A tyrosine sits in a surface loop of this Bacillus helix-turn-helix domain-containing protein, offering a broad ring for packing, with a negatively charged glutamate just two positions along. The binder facing it is an antibody Fv, made of a heavy and a light variable domain.

The target sequence: MGKQFEELAKEALQRKKYAMERDNGLSGNAPIPHDLWRRLIPIAREYEKGNVAIAQLYTYLLAYVNGRSDNDRYMSAFPSTDKIAEETGIGRNRIARLANVLEAVGLLETAYDYTLSRRNKLYYPQYYSELSEGEIRRRLDDLYGQSP

The starting antibody: VH: DVQLQESGPSLVKPSQTLSLTCSVTGDSIIYAAWSWIRKFPGNRLEYMGYVDPSGVTFYNPSLKSRISITRDTSKNQYYLDLNSVTTEDTATYYCANGRLRYWGQGTLVTVSA VL: DIVLTQSPATLSVTPGNSVSLSCRASQSILPNLHWYQQKSHESPRLLIKFAAKLLSGIPSRFSGSGSGTDFTLSINSVETEDFGMYFCQQGISFPPTFGGGTKLEIK

Modelled complex:
């Protein structure tokens, strides 16, 4: 019992480490916070039922994060709005609103890169929200112009 | 609103362990990452490390294995232990959230014989 | 680690004049550069995130610019409350690192 179980546990741990550290094409992984579905989406849906789609945009952006998983809190993803729309099927105007909702709930930061003569939008998906429910509601109130 | 407060001894002898507590009020620590930063004499800031919402820790390599960050979610506190201190560890120690938006007031720790 | 070099080390200014503070990174950090103010006996206060995004409650005389390796914090018409230390901090690579600071003092 002890040795056979220990070997199975060692193998499972190694498979998890391998999956977490692969960096070749379509093999990467990113954690999704329980908070997304358990707290953040319910709050966002009070303002607009279609805000459930932040999960779609968020997981898409997580798939584009480049870098090492052991220090990823500052990594960026930068697909164009056209590429997001083409690959997800989300309308261009909805992408902007859903990104703003993700920012309001604390799962996304956006910024612009001006190193070229034109700006490029960067997305920094966050692995956790550090915002209290009160702060989230204040940000959503501002975004929607009033409370639900 | 989130508030952070450092506590612990202000004087530690060389070779001992520096131990600090950060008390967080206004929100639960289980939902975010929590950091320790220190400021040396001469105004140099050094990021020390953080603990994430799952309890996983990340440390500045400059501190090697001397640093430990832990938390007690039932007390809404997290802790810094820095082992084998020398006078070069004399600094003001700050706790802060993971994105360095909210900071404690800081506590000066002097390492002296 | 990514090195941030701030210049000048000290900047003396008469209130009402405008100033610019420089932060230069040892490699590209995109716009992932943040500015803090620290007055005597206070904790650092975040002024600007992501090079140019002014935090709520920060006076509009503060602004930030830059991307890649060269970044600037500008204060238009310095007020007496603005004197103190200013630090930049990169957030693209762990560990986060800070510049050595610029002391803004009265001339």
């Amino acid at each position: 019992m002890g040795k056979q179980f220990e070997e199975l546990a060692k193998e499972a741990l190694q498979r998890k480490k391998y999956a977490m550290e692969r960096d070749n094409g379509l093999s990467g992984n990113a954690p999704i916070p329980h908070d997304l579905w358990r707290r953040l989406i319910p709050i966002a849906r009070e303002y607009e039922k279609g805000n459930v789609a932040i999960a779609q945009l968020y997981t898409y952006l997580l798939a584009y994060v480049n870098g090492r998983s052991d220090n990823d809190r500052y990594m960026s993803a930068f697909p164009s709005t056209d590429k997001i729309a083409e690959e997800t099927g989300i309308g261009r105007n909805r992408i902007a609103r859903l990104a703003n909702v993700l920012e309001a709930v604390g799962l996304l930061e956006t910024a612009y890169d001006y190193t070229l003569s034109r700006r490029n939008k960067l997305y920094y998906p966050q692995y956790y929200s550090e915002l209290s429910e009160g702060e989230i509601r204040r940000r959503l109130d501002d975004l929607y112009g009033q409370s639900p | 609103d989130v508030q952070l407060q450092e506590s612990g001894p202000s004087l530690v002898k060389p070779s001992q362990t520096l131990s600090l507590t950060c008390s967080v009020t206004g929100d639960s620590i289980i939902y975010a990452a929590w950091s320790w930063i220190r400021k040396f004499p001469g105004n140099r800031l050094e990021y020390m490390g953080y603990v994430d919402p799952s309890g996983v820790t990340f440390y500045n390599p400059s501190l090697k294995s001397r640093i430990s960050i832990t938390r007690d979610t039932s007390k809404n506190q997290y802790y810094l232990d820095l082992n084998s201190v020398t006078t070069e560890d004399t600094a003001t120690y700050y706790c802060a959230n993971g994105r360095l938006r909210y900071w404690g007031q800081g506590t000066l720790v002097t390492v002296s014989a | 680690d990514i090195v941030l070099t701030q210049s000048p080390a000290t900047l003396s200014v008469t209130p009402g004049n405008s100033v610019s503070l420089s932060c230069r990174a040892s490699q590209s950090i995109l716009p992932n550069l943040h500015w803090y103010q620290q007055k005597s006996h206070e904790s650092p206060r975040l002024l600007i995130k992501f090079a140019a995004k002014l935090l709520s409650g920060i006076p509009s005389r503060f602004s930030g610019s830059g991307s890649g390796t060269d970044f600037t914090l500008s204060i238009n018409s310095v007020e007496t409350e603005d004197f103190g230390m200013y630090f930049c901090q990169q957030g693209i690579s762990f560990p986060p690192t800070f510049g050595g600071g610029t002391k803004l003092e009265i001339k």

Every structure here is predicted, and every outcome is computed from those models rather than measured. Numbering runs sequentially along each chain, without an antibody scheme. Antibody residues are marked heavy or light, and all others belong to the target.

At the start, the heavy chain gathers around Tyr128 and Glu130, while the light chain covers the strand residues Glu109, Ala111, Leu122 and Tyr124. Each round makes replacements in the parent, the best design so far.

What happens with heavy Tyr31Arg + heavy Gly98Tyr + light Phe94Lys? The modelled interaction gets stronger, and this becomes the parent. In CDR-H3, heavy Gly98 offered only a backbone hydrogen bond to Arg73. The tyrosine packs against Asp72 and bonds to its backbone, while its own backbone bonds to Glu130. Light residue 94 moves from Asn71 to Asp70, a plausible neighbor for lysine. Heavy Arg31 lands near the like-charged Arg39, so the three replacements may not all be helping.

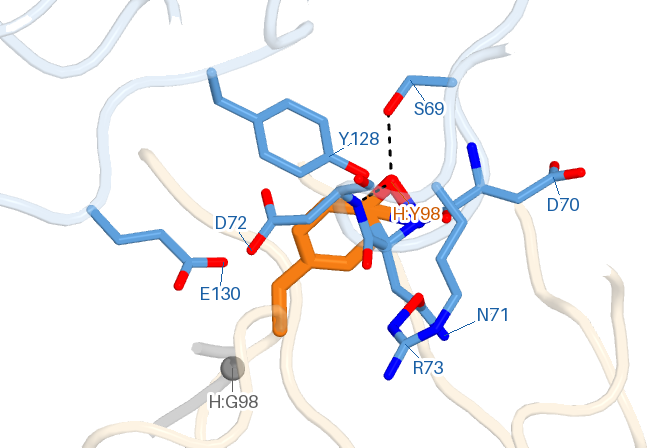
Heavy Gly98Tyr near Asp72, Arg73 and Glu130, with the old side chain gray, the new one orange and target residues blue. Throughout, dashed lines are the polar contacts of just the one model drawn; the text counts only contacts that most of the models share.

How does heavy Tyr50Ser + heavy Arg99Phe + light Phe50Leu fare? It scores far below the parent. No reliable pose emerges, so only the old contacts offer clues. Heavy Arg99 hydrogen-bonded to Gln126 and the Gly106 backbone, which a phenylalanine side chain cannot do. Light Phe50, in CDR-L2, lay across Glu109, Ala111 and Tyr124. Either loss could matter, as could an indirect effect of heavy Tyr50, which had no lasting contact.

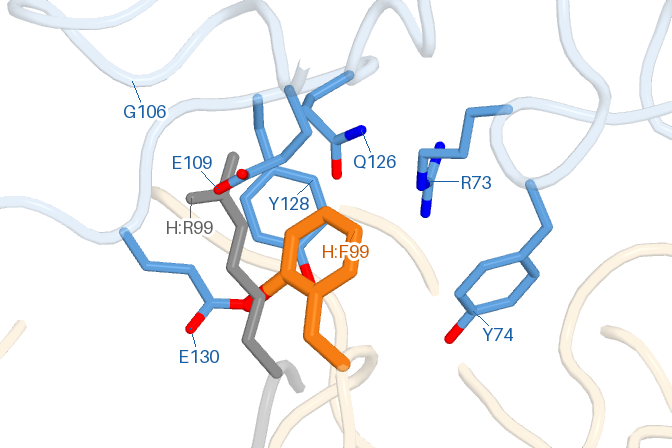
Heavy Arg99Phe with Gly106, Gln126 and Glu130.

What about heavy Tyr98Asp + heavy Arg99Leu + light Pro31Glu? This set is predicted to be very harmful, and its placement is uncertain. Heavy Tyr98 gives up its ring beside Asp72, heavy Arg99 its polar tip, and light Pro31 its nonpolar fit against Ala111 and Leu122. Adding acids while removing a base probably suits this carboxylate-rich surface poorly.

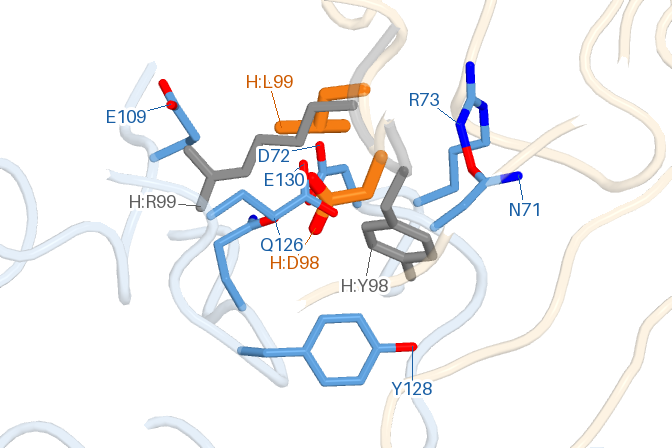
Heavy Arg99Leu + heavy Tyr98Asp, overlaid on the parent's pose near Asp72, Gln126 and Glu130.

What does heavy Ala33Pro do on its own? It outperforms the parent in silico and is carried forward. Both residues pack on Tyr128 from CDR-H1, but now heavy Ala32 joins in, and heavy Asp1 gains a salt bridge to Arg138. Proline restricts the backbone and adds nonpolar surface, which may settle this loop against the aromatic ring.

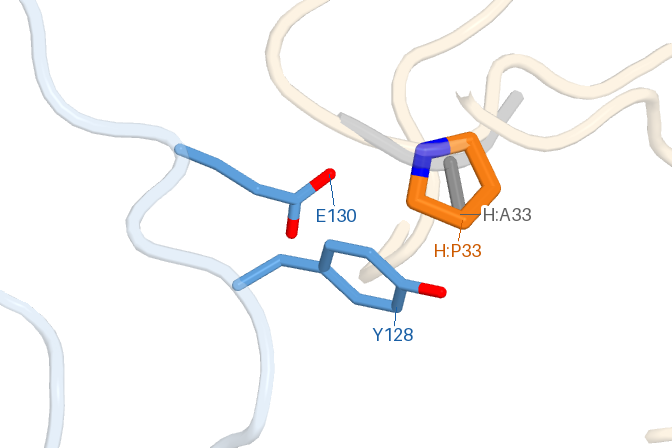
Heavy Ala33Pro beside Tyr128 and Glu130.

Where does heavy Arg101Tyr + light Ile92Val lead? The pair is predicted to be helpful and joins the parent. Heavy Arg101, in CDR-H3, sat close to Arg139, positive against positive. In a shifted pose, the neutral tyrosine hydrogen-bonds to Glu109. Light residue 92 only grazes the target, first at Asp70 and Asn71, then at Asp72 and Arg73. Relief of repulsion is a plausible explanation, though neither replacement was tested alone.

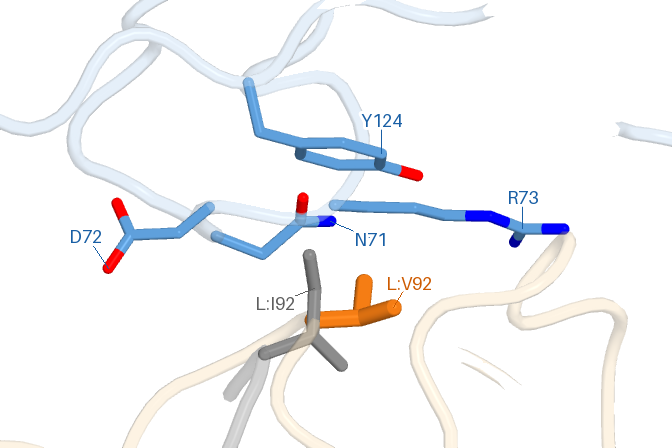
Light Ile92Val near Asn71, Asp72 and Arg73.

What comes of heavy Asp52Met + light Pro31Trp + light Phe50Lys? The modelled interaction gets much weaker, with no dependable pose. Heavy Asp52 only skimmed Tyr128, whereas both light residues packed on the strands around Ala111. Tryptophan may be too bulky for the proline's place, and lysine, though complementary in charge to Glu109, lacks a flat face for Tyr124.

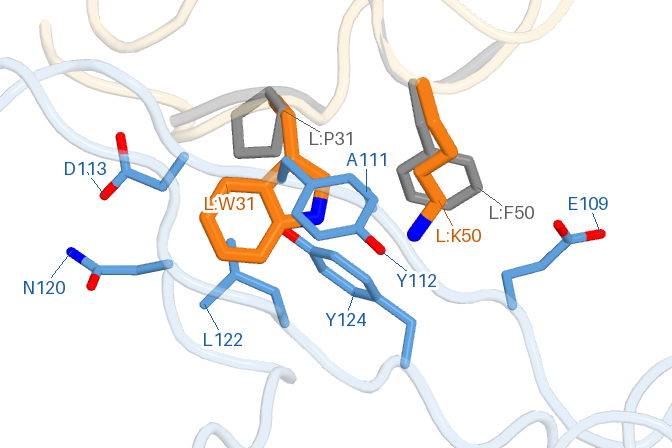
Light Pro31Trp + light Phe50Lys, overlaid on the parent's pose by Glu109, Ala111, Leu122 and Tyr124.

And heavy Asp52Leu + light Val92Ile? These are predicted to be harmless, scoring about level with the parent, which stays. Heavy residue 52 still just brushes Tyr128, and light Ile92 packs on Arg73, which valine scarcely reached. Elsewhere, new packing on Leu131 and Ser132 comes with some lost on Tyr128. Both positions look tolerant, and the light-chain replacements become the likelier culprits in the previous round.

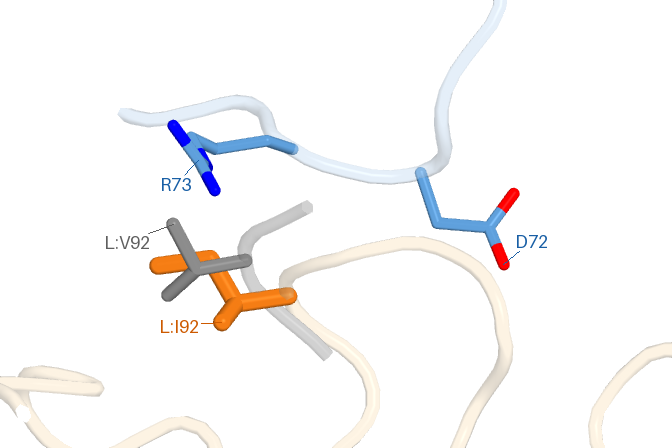
Light Val92Ile beside Asp72 and Arg73.

How does the design respond to heavy Pro53Gly + heavy Arg99Lys? It underperforms in silico. Glycine gives up the packing that heavy Pro53, in CDR-H2, made on Tyr128, and the pose shifts. Lysine keeps the salt bridge to Glu109 but loses the one to Glu130, along with the hydrogen bond to Gln126. Arginine's branched tip can serve several partners at once, so charge alone may be insufficient, although the lost proline could also explain the drop.

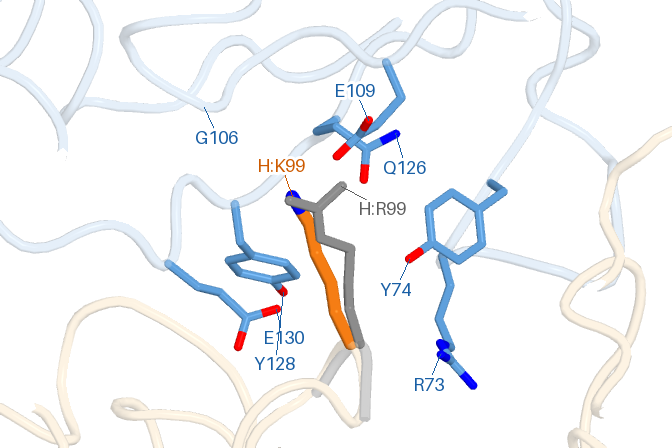
Heavy Arg99Lys among Glu109, Gln126 and Glu130.

What is the effect of heavy Asp27Asn + light Phe50Ile? The variant scores below the parent. Heavy residue 27, previously a marginal contact in CDR-H1, gains a hydrogen bond to the Glu130 backbone. Light Ile50 still packs on Glu109 and Tyr124, and light Asn32 now meets Tyr124 too, but light residues 50 and 31 both lose Ala111. A branched side chain seems to cover this patch less well than a ring.

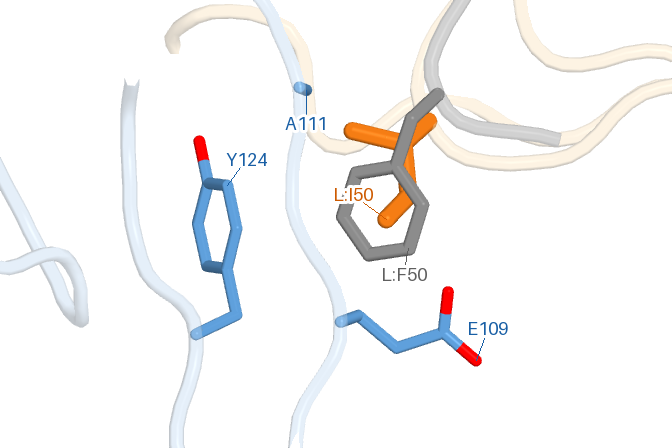
Light Phe50Ile against Glu109, Ala111 and Tyr124.

What follows from light Ser93Gln + light Pro95Ser? The design scores above the parent and takes its place. In CDR-L3, light Ser93 hardly reached Asp72, whereas the glutamine bonds to Asn71 through its own backbone. Light residue 95 has no stable contact either way. Meanwhile, heavy Tyr47 and the heavy Tyr98 backbone gain hydrogen bonds to Arg73, and heavy Tyr98 also packs on it. The benefit may therefore come from a change in loop shape.

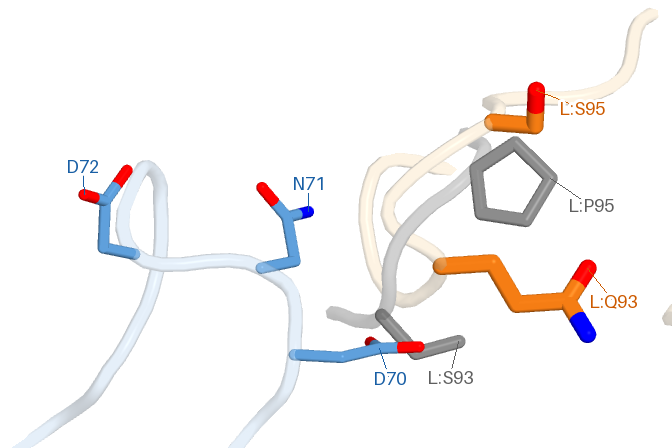
Light Ser93Gln + light Pro95Ser near Asp70, Asn71 and Asp72.

How do the rings of heavy Pro53Phe + light Gly91Phe fit in? They are predicted to be harmful, and neither finds a steady partner. Heavy Pro53 had packed on Tyr128, and light Gly91 had a backbone hydrogen bond to Asn71. Heavy Tyr47 and heavy Tyr98 also release Arg73, while light Ser28 picks up Asp72. Compact residues probably suit the local geometry better.

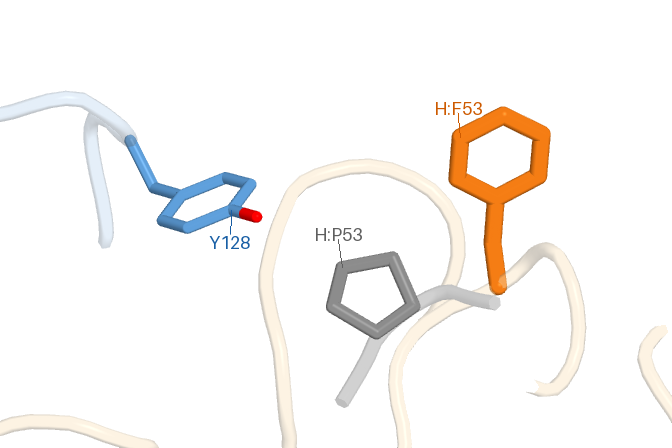
Heavy Pro53Phe beside Tyr128.

What about heavy Asn97His alone? The modelled interaction gets much weaker. Histidine still packs on Glu130 but loses the hydrogen bond that asparagine made from CDR-H3. Heavy Tyr47 and heavy Tyr98 again let go of Arg73, and new light-chain contacts with Asp72 and Asp113 do not compensate. The small amide appears to supply a geometry that the larger ring cannot match.

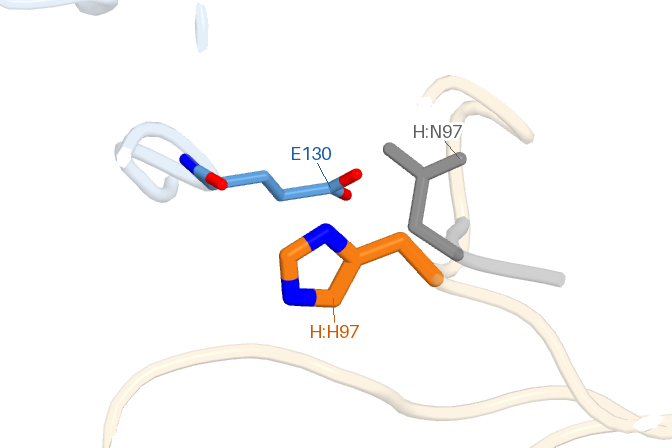
Heavy Asn97His beside Glu130.

What if heavy Tyr98Gly + heavy Tyr101Arg + light Lys94Phe restores the starting residues at these positions? The variant underperforms the parent in silico, and its pose shifts. Heavy Gly98 keeps only the backbone bond to Glu130, losing Asp72, Arg73 and Tyr128. Heavy Arg101 trades the Glu109 hydrogen bond for a salt bridge to Glu135, but is back beside Arg139. Light Phe94 loses the lysine's contacts with Asp70 and Arg73. This supports the earlier replacements as a group.

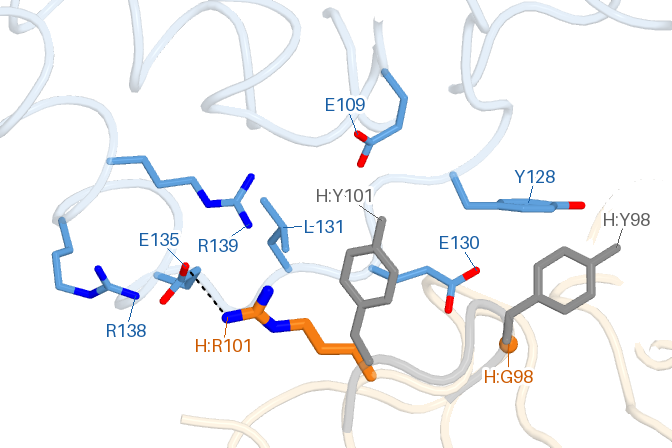
Heavy Tyr98Gly + heavy Tyr101Arg with Glu109, Tyr128, Glu130, Glu135 and Arg139.

How does heavy Asp27Glu + light Asn32Tyr + light Phe50Leu turn out? It falls far below the parent in silico, without a trustworthy pose. Heavy Asp27 and light Asn32 were only fringe contacts, but light Phe50 packed on Tyr74, Glu109, Ala111 and Tyr124. Losing that ring is a likely cause, though a tyrosine at light 32 could also crowd the patch.

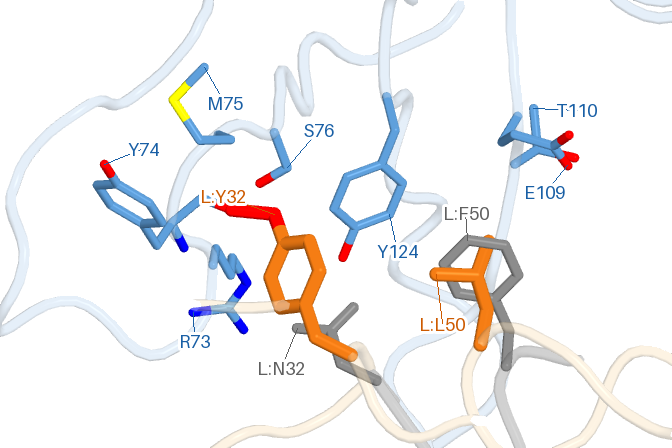
Light Phe50Leu + light Asn32Tyr near Tyr74, Glu109 and Tyr124.

What does heavy Arg31Phe + light Gln93Leu bring? The pair is predicted to be very harmful. Heavy Phe31 keeps the packing on Arg39 and removes the like-charge pairing, which looks favorable on paper. Light Leu93, however, loses the backbone bond to Asn71, and heavy Tyr47 loses Arg73. A disturbed CDR-L3 is plausible, but the contacts do not fully explain so large a drop.

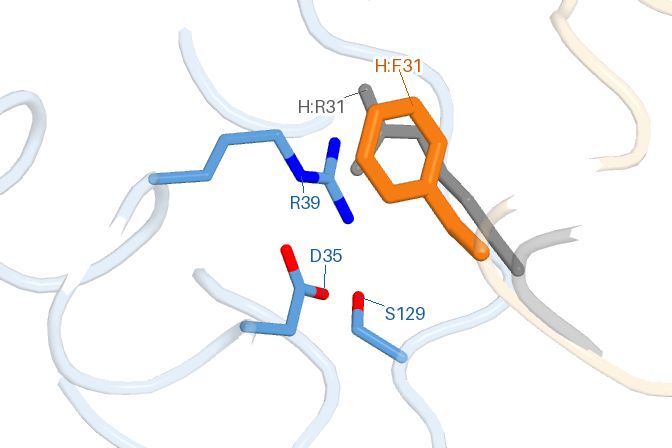
Heavy Arg31Phe near Asp35, Arg39 and Ser129.

The best design overall is the parent from the tenth round, which scores far above the start and has a confidently predicted interface. It carries heavy Tyr31Arg + Ala33Pro + Gly98Tyr + Arg101Tyr and light Ile92Val + Ser93Gln + Phe94Lys + Pro95Ser.

Its sequence: VH: DVQLQESGPSLVKPSQTLSLTCSVTGDSIIRAPWSWIRKFPGNRLEYMGYVDPSGVTFYNPSLKSRISITRDTSKNQYYLDLNSVTTEDTATYYCANYRLYYWGQGTLVTVSA VL: DIVLTQSPATLSVTPGNSVSLSCRASQSILPNLHWYQQKSHESPRLLIKFAAKLLSGIPSRFSGSGSGTDFTLSINSVETEDFGMYFCQQGVQKSPTFGGGTKLEIK

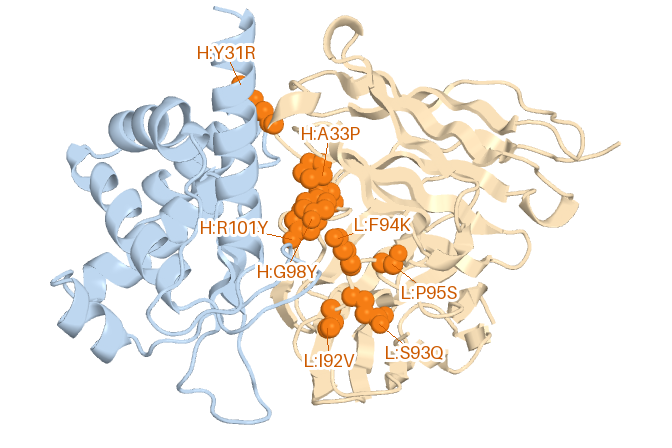
The final complex, with the target pale blue, the antibody pale orange and side chains that differ from the start as orange spheres.

The predictions favor a CDR-H3 built around Glu130: a small amide at heavy 97, a tyrosine at heavy 98 spanning Asp72, Arg73 and Tyr128, and an arginine at heavy 99 linking Glu109, Gln126 and Glu130. A neutral hydrogen-bond donor suits heavy 101, and compact prolines at heavy 33 and 53 suit Tyr128. On the strands, the models prefer a proline at light 31 and an aromatic ring at light 50, which every higher-scoring design keeps along with the lysines at light 49 and 53 that face Glu109 and Glu103. CDR-L3 does best with light Gly91, Gln93 and Lys94 meeting the Asp70 to Arg73 loop, largely through their backbones.

The models argue against histidine at heavy 97, extra acids near the target's carboxylates, bulky rings in place of the compact residues, and changes that release Arg73. Apart from the results at heavy 33 and 97, these preferences are inferred from combined replacements.